# Fitting a nanobody to a bacterial Tir chaperone

The nanobody covered a patch of β-strands, edged by loops and a short helical stretch, on its target, a bacterial Tir chaperone family protein. Leucines and tyrosines lay among the charged residues of this surface.

Target sequence: MVNDYLRRFASASELDVSPLDEDGYAEVSRGSAKVGVNVLEEHGVLLLLSRIMDVPKEEREGFYRRLLELNFLVTSDAAFAIDRDRDAVYLRAHRRLSGLDYEEFEDLLGKVAEVADEWDDRLAELFPRD

Starting nanobody: QVQLVESGGGLVQAGGSLRLSCAASGSIFSSYLAGWYRQAPGKQRELVAAIFLSGKITYADSVKGRFTLSRDNAKNTVYLQMNSLKPEDTAVYYCNVLKFRPYWGQGTQVTVSS

In silico complex, binder last:
């Protein structure tokens, strides 16, 4: 199912899309963004993750507020989130596999790729790390 | 990069117990899930037990009540306590962590003799 959706997505888009590997993992590239696609069949979950940037050393409160504002306005069914272990920002989405059709898959994956590509550079410009 | 090393496998008689350990070289504290899969020769890899970031634990029906999954965040280690072992539990057991992508250990053999 998802492997067929990925093939259709690759054909319909101009994006670089890898096939699912034996672990249910694939990558989609849009500009500077890479979106990891995780298909967890035993758990019935589709998980999308794209690394955005490291949390900056300064103006952290303003940075966190900006991420929350973007989550309200820009990310649709995805969200910016912080990985505690690496102190880094990811754009994250997940869905149940049950009932997932191609249009929903295309919309979610396309949105995550678009937002990640647009905001990885823009956030770094607004909040320089050094 | 996450590297996973399993230990604690071996040969045991039916009815016996083993404790598997999975030590991670990178932090797995905030992983989406961590757990154990197993694969017997000629069979598909199957889920044994998984713990989610939320703290929810799921077990395969075949192991419920006999196996207990736990996590020690201070040691960055996941454990599988296997009690009342049966010959059908014989398999290679793999530690699995999903953080940004799936990571797997190399596996540890568990053999249960009758």
């Amino acid at each position: 199912m998802v492997n067929d959706y990925l093939r259709r997505f690759a054909s319909a888009s101009e994006l670089d899309v890898s096939p699912l590997d034996e672990d249910g993992y694939a990558e989609v590239s849009r500009g500077s963004a890479k979106v990891g696609v995780n298909v967890l069949e035993e758990h019935g979950v589709l998980l999308l993750l794209s690394r955005i940037m490291d949390v900056p050393k300064e103006e952290r409160e303003g940075f966190y507020r900006r991420l929350l504002e973007l989550n309200f306005l820009v990310t649709s069914d995805a969200a910016f989130a912080i990985d505690r272990d690496r102190d880094a920002v990811y754009l994250r989405a997940h869905r149940r596999l049950s009932g997932l059709d191609y249009e929903e898959f295309e919309d979610l994956l396309g949105k995550v790729a678009e937002v990640a590509d647009e905001w990885d550079d823009r956030l770094a410009e607004l909040f320089p790390r050094d | 990069q996450v590297q996973l090393v399993e230990s604690g496998g071996g040969l045991v008689q039916a009815g016996g117990s083993l404790r598997l350990s999975c030590a991670a070289s990178g932090s797995i504290f905030s992983s989406y899930l961590a757990g154990w899969y197993r694969q017997a020769p000629g069979k598909q890899r199957e889920l044994v037990a998984a713990i989610f970031l939320s703290g929810k634990i799921t077990y395969a029906d075949s192991v419920k009540g006999r196996f207990t999954l736990s996590r020690d965040n201070a040691k960055n280690t996941v454990y599988l306590q296997m009690n009342s072992l049966k010959p059908e539990d014989t398999a290679v057991y793999y530690c699995n962590v999903l953080k940004f992508r799936p990571y797997w250990g190399q596996g540890t053999q568990v053999t249960v003799s009758s």

Residues are numbered sequentially along each chain, without an antibody scheme. All structures and binding outcomes described here were computed, and none was measured. Each trial made swaps in the current lead, the best-ranked binder up to that point.

## CDR3 and its neighbors at the sheet

Trial 1 made F100V/P102D in the binder's CDR3 loop. Phe100 had rested against target Asp83, Arg86 and Tyr90, and Pro102 against target Asp23 and Tyr25. Predicted binding was far weaker, and no reliable pose emerged. Lost aromatic surface or a new acid near target Asp23 could have been responsible.

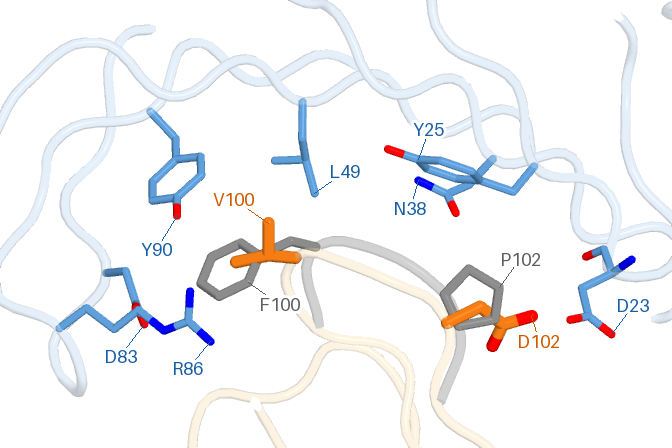
F100V/P102D is overlaid on the earlier pose, with old side chains gray, new ones orange, and target residues including Asp23, Tyr25 and Tyr90 blue. Here and below, any dashes link polar atoms that lie close in one sampled model; the description keeps to bonds found in a majority of the models.

Trial 2 tested F29S/K99D. Phe29 in CDR1 had touched target Arg84, while Lys99 in CDR3 formed salt bridges with target Asp83 and Asp85. The variant ranked far lower and could not be placed with confidence. An aspartate facing two acids would probably be repelled, though either swap may have contributed.

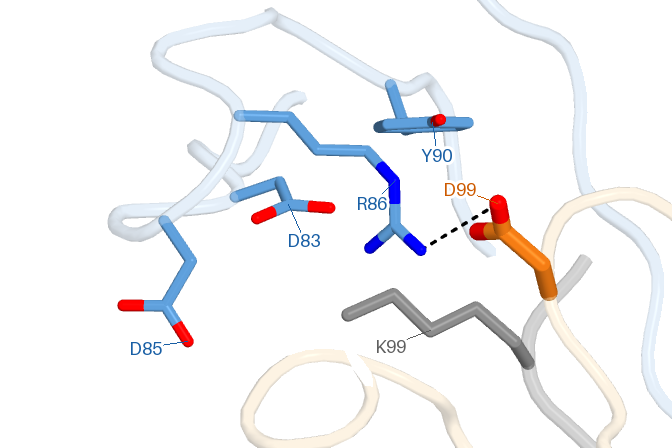
K99D is shown beside target Asp83, Asp85 and Arg86.

In trial 3, F100L alone replaced the ring lying against target Asp83, Arg86 and Tyr90. It ranked worse. Leu100 touched target Arg51 and Tyr90, while binder Lys99 lost its bridge to Asp85 and sat near the target's like-charged Arg86. The ring may therefore have helped position its neighbor.

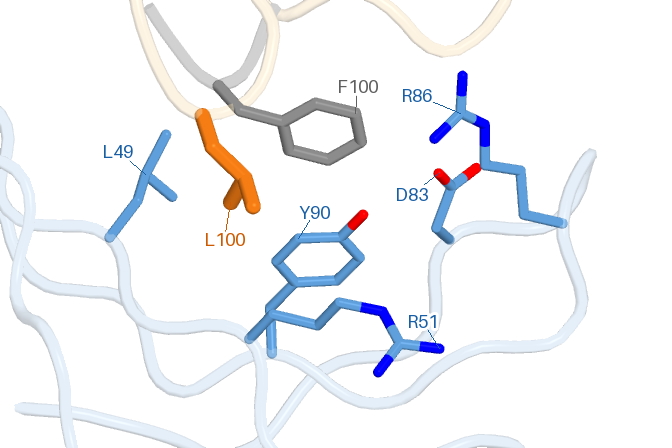
F100L appears with target Arg51, Asp83, Arg86 and Tyr90.

Trial 4, K99Q/R101Q, neutralized the salt-bridging Lys99 and also Arg101, which had leaned on target Tyr25. By the model, this variant was far less likely to bind. No dependable pose remained, plausibly because CDR3 had lost positive charge beside an acid-rich surface.

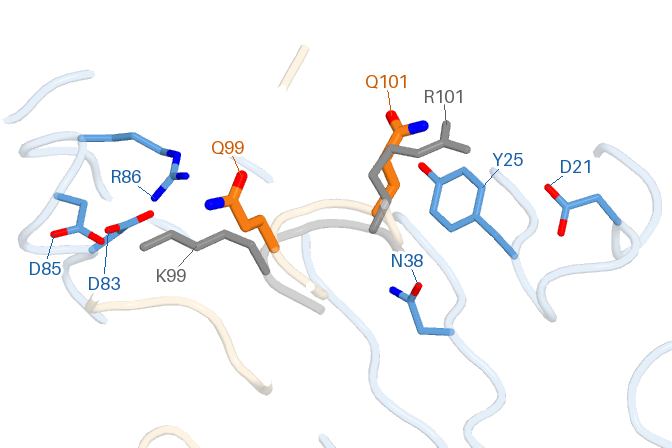
K99Q/R101Q is drawn with target Tyr25, Asp83 and Asp85.

Trial 5 introduced S27N/R101W. Ser27 in CDR1 had hydrogen-bonded to target Asp85, and Arg101 had contacted target Tyr25. The pair was computed to be strongly unfavorable. Tryptophan may have been a poor substitute for a flexible cation, but without a trustworthy pose the cause stayed uncertain.

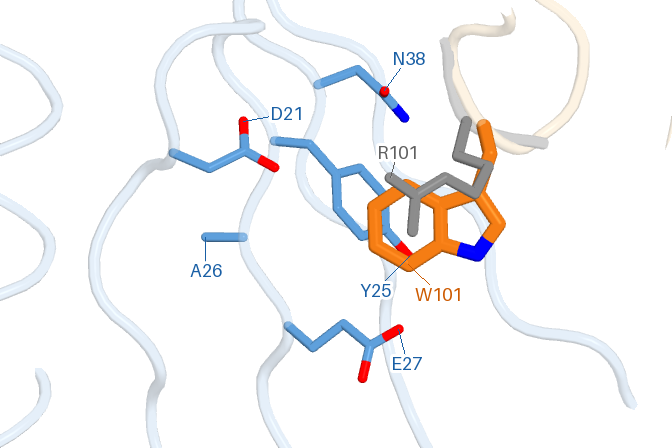
R101W is overlaid on the earlier pose near target Asp21, Tyr25 and Glu27.

Trial 6, I28A/K99N, changed a CDR1 residue with no lasting target contact and the lysine bridging target Asp83 and Asp85. It ranked far worse, and its placement was unresolved. Lost charge pairing was the likelier cause, although Ile28 might have supported its own loop. The starting design remained the current lead.

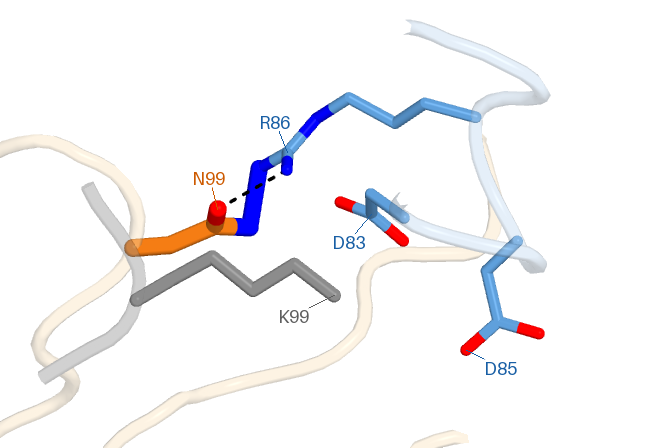
K99N is shown with target Asp83, Asp85 and Arg86.

## Around target Leu40 and Tyr25

Trial 7 combined L53Y/L98I. Leu53 in CDR2 had no persistent target contact, whereas Leu98 in CDR3 lay against target Asn38 and Leu40. Predicted binding was stronger, and both swaps entered the current lead. Ile98 kept only the Leu40 contact, and Tyr53 found no steady partner. Binder Ser27 lost its hold on target Asp85, and binder Ser30 its hydrogen bond to target Asp83. These contacts did not explain the gain.

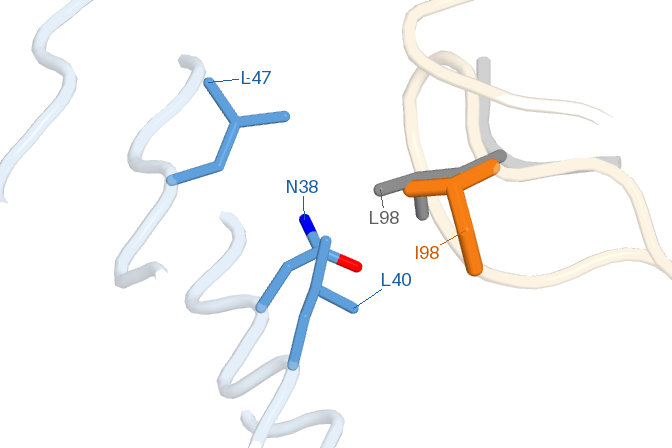
L98I appears beside target Asn38, Leu40 and Leu47.

Trial 8 applied P102S to the proline resting on target Asp23 and Tyr25. The variant ranked far lower and had no convincing pose. Small, flexible serine probably supplied neither the backbone restraint of proline nor contacts to compensate.

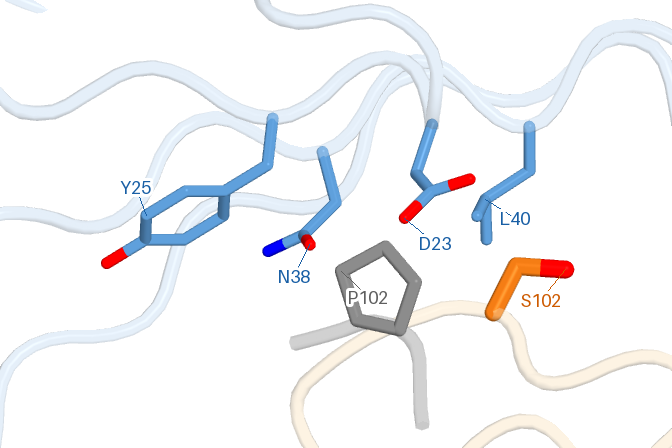
P102S is drawn with target Asp23, Tyr25 and Leu40.

Trial 9 made S27F/F100V. Ser27 now only grazed target Asp85, while Phe100 contacted target Asp83, Arg86 and Tyr90 and hydrogen-bonded through its backbone to Asn38. Predicted binding was much weaker, with no reliable placement. Valine may have underfilled the ring's site, though added bulk in CDR1 could also have interfered.

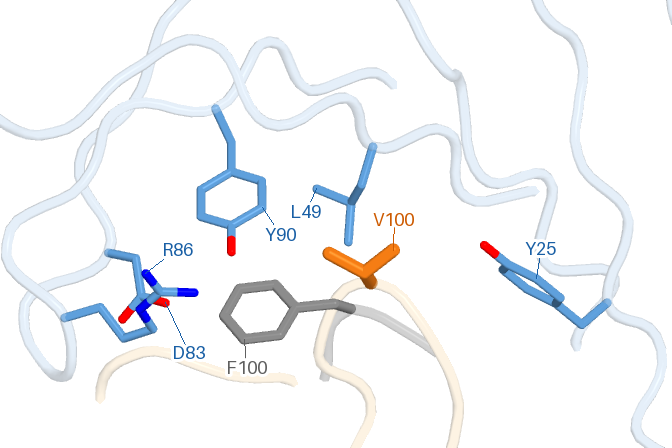
F100V is shown among target Leu49, Asp83, Arg86 and Tyr90.

Trial 10, P102R, again replaced the proline beside target Asp23 and Tyr25. It ranked higher and became the current lead. Arg102 touched target Asp23 and Leu40, hydrogen-bonded to the Asp23 backbone and formed a salt bridge with Glu42. Binder Arg101 gained bridges to target Asp21 and Asp23. In the binder's framework, Arg45 lost its bridge to Asp23, Trp104 its packing there, and Leu47 its contact with Glu42. The new charge pairs, which serine could not offer, probably outweighed these losses.

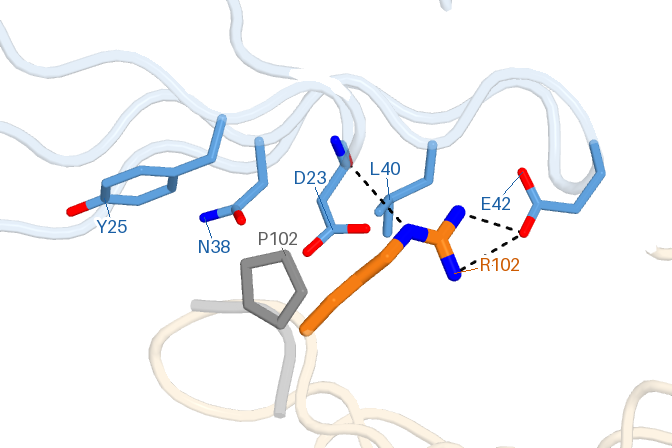
P102R appears with target Asp23, Leu40 and Glu42.

Trial 11 tested K99Y/R101Y. Lys99 had paired with target Asp83 and Asp85, and Arg101 with target Asp21 and Asp23 while touching Tyr25. The change was computed to be highly unfavorable, and the pose was uncertain. Neutral rings apparently could not stand in for those salt bridges.

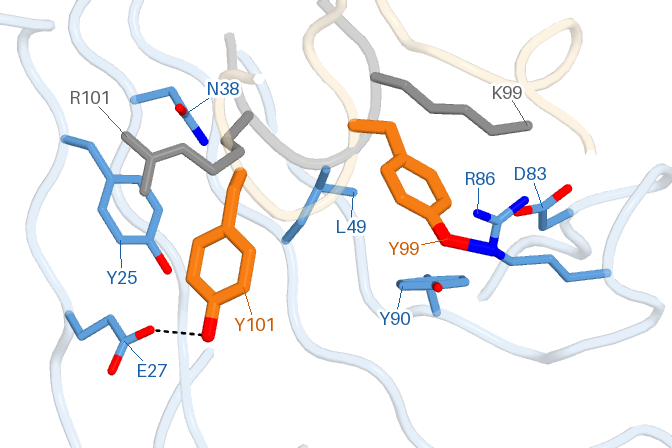
K99Y/R101Y is drawn near target Tyr25, Asp83 and Tyr90.

Trial 12 introduced F29K/R101K. Phe29 by then lay against target Asp85 and made a backbone hydrogen bond to it, while Arg101 still engaged target Asp21, Asp23 and Tyr25. The model judged the variant more likely to bind, so both swaps were kept. Lys29 preserved the Asp85 contacts, Lys101 retained only Tyr25, and binder Ser27 gained contact with target Arg86. Extra positive charge near Asp85 may have helped, but neither swap was tested alone.

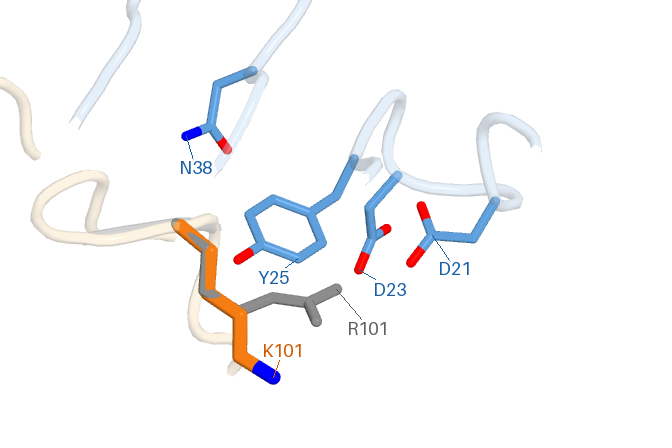
R101K is shown beside target Asp21, Asp23 and Tyr25.

Trial 13, T58G/K101S, altered a CDR2 threonine without a stable target contact and the lysine lying on target Tyr25. It ranked far worse and yielded no dependable pose. Serine lacked the lysine's reach and charge, and glycine might have loosened the binder's fold, so either could have mattered.

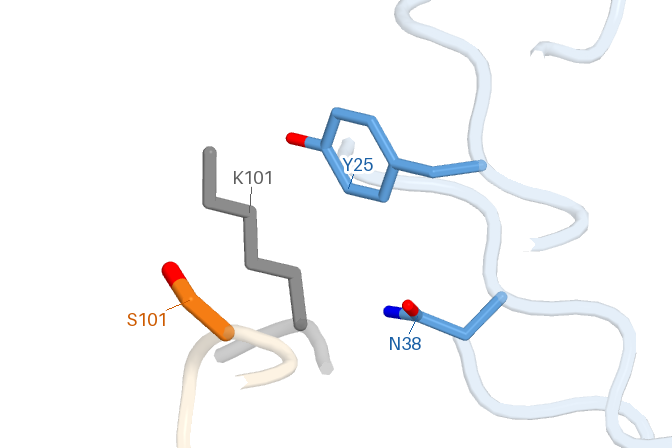
K101S is overlaid on the earlier pose near target Tyr25 and Asn38.

## Around target Asp83 and Arg86

Trial 14 made Y53F/K99T. Tyr53 had just brushed target Arg84, and Lys99 had bridged target Asp83 and Asp85. Predicted binding was far weaker. Phe53 had no steady partner, and Thr99 touched target Arg86. Binder Ser27 and Ser30 traded contacts with target Arg86 and Arg84 for hydrogen bonds to Asp85 and Asp83, while binder Phe100 lost contact with Asp83. Those hydrogen bonds seemingly could not replace the salt bridges.

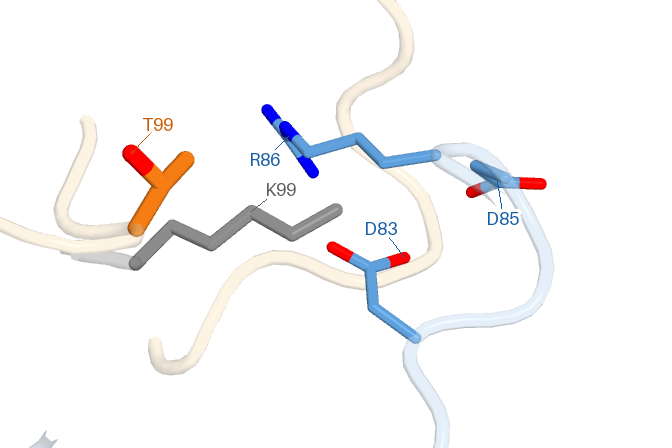
K99T appears with target Asp83, Asp85 and Arg86.

Trial 15 combined Y32Q/F100V. Tyr32 in CDR1 had rested on target His94, and Phe100 on target Asp83, Arg86 and Tyr90. The variant ranked lower. Gln32 hydrogen-bonded to target Arg92. Val100 kept the backbone bond to target Asn38 and touched Leu49 and Tyr90, but no longer reached Asp83 or Arg86. Losing either ring could have reduced the fit.

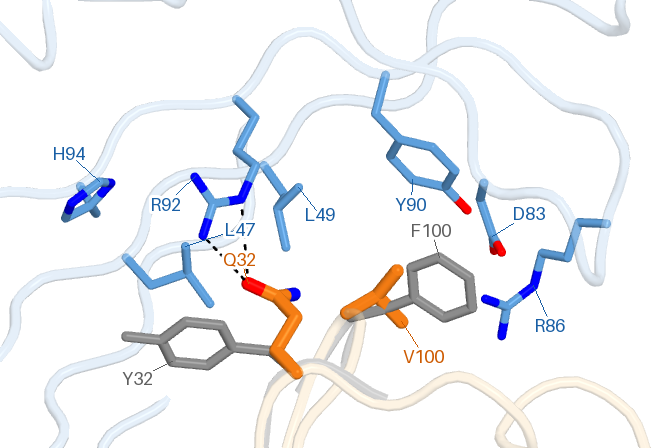
Y32Q/F100V is drawn with target Leu49, Tyr90, Arg92 and His94.

Trial 16, K99N/F100N, replaced the lysine paired with target Asp83 and Asp85 and the ring against target Asp83, Arg86 and Tyr90. By the model, binding was much less likely. Both asparagines and binder Tyr103 hydrogen-bonded to target Arg86, and Asn100 retained the contacts with target Asn38 and Tyr90. Binder Ser27 and Ser30 lost their packing against target Arg86 and Arg84. Neutral hydrogen bonds were probably a poor exchange for charge pairing and aromatic bulk.

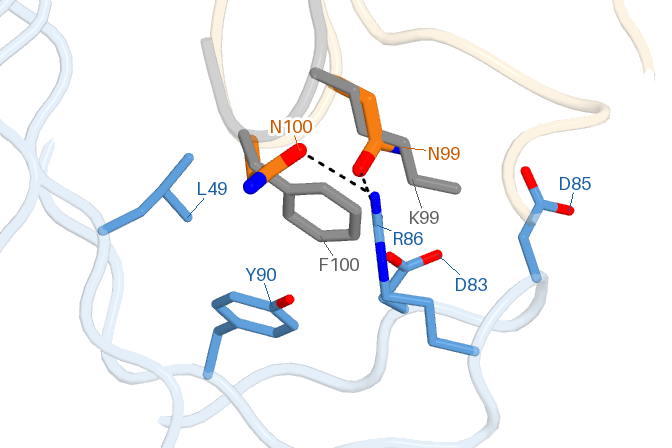
K99N/F100N is shown among target Asp83, Asp85, Arg86 and Tyr90.

## The interface as a whole

The best design came from trial 12. It carried F29K/L53Y/L98I/R101K/P102R, ranked far better than the start and had a confidently modelled interface.

Final nanobody: QVQLVESGGGLVQAGGSLRLSCAASGSIKSSYLAGWYRQAPGKQRELVAAIFYSGKITYADSVKGRFTLSRDNAKNTVYLQMNSLKPEDTAVYYCNVIKFKRYWGQGTQVTVSS

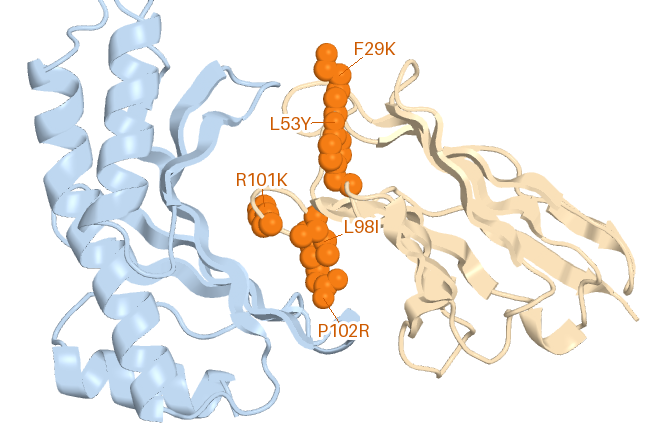
The final complex shows the target in pale blue, the binder in pale orange and side chains changed from the start as orange spheres.

The predictions favored a positively charged CDR3 with an aromatic residue at its center. On the binder, this meant lysine at 99 facing target Asp83 and Asp85, phenylalanine at 100 against target Arg86 and Tyr90, a long cation at 101 over target Tyr25, and arginine at 102 reaching target Asp23 and Glu42. An aliphatic side chain at 98 covered target Leu40, while CDR1 held the loop around target Asp85. Binder Lys29, Tyr53, Ile98 and Lys101 arrived in pairs, leaving their individual value unknown.

The predictions disfavored designs with neutral or acidic residues at 99, smaller nonaromatic ones at 100, uncharged ones at 101, or serine or aspartate at 102. Among these, only F100L and P102S were tested in isolation.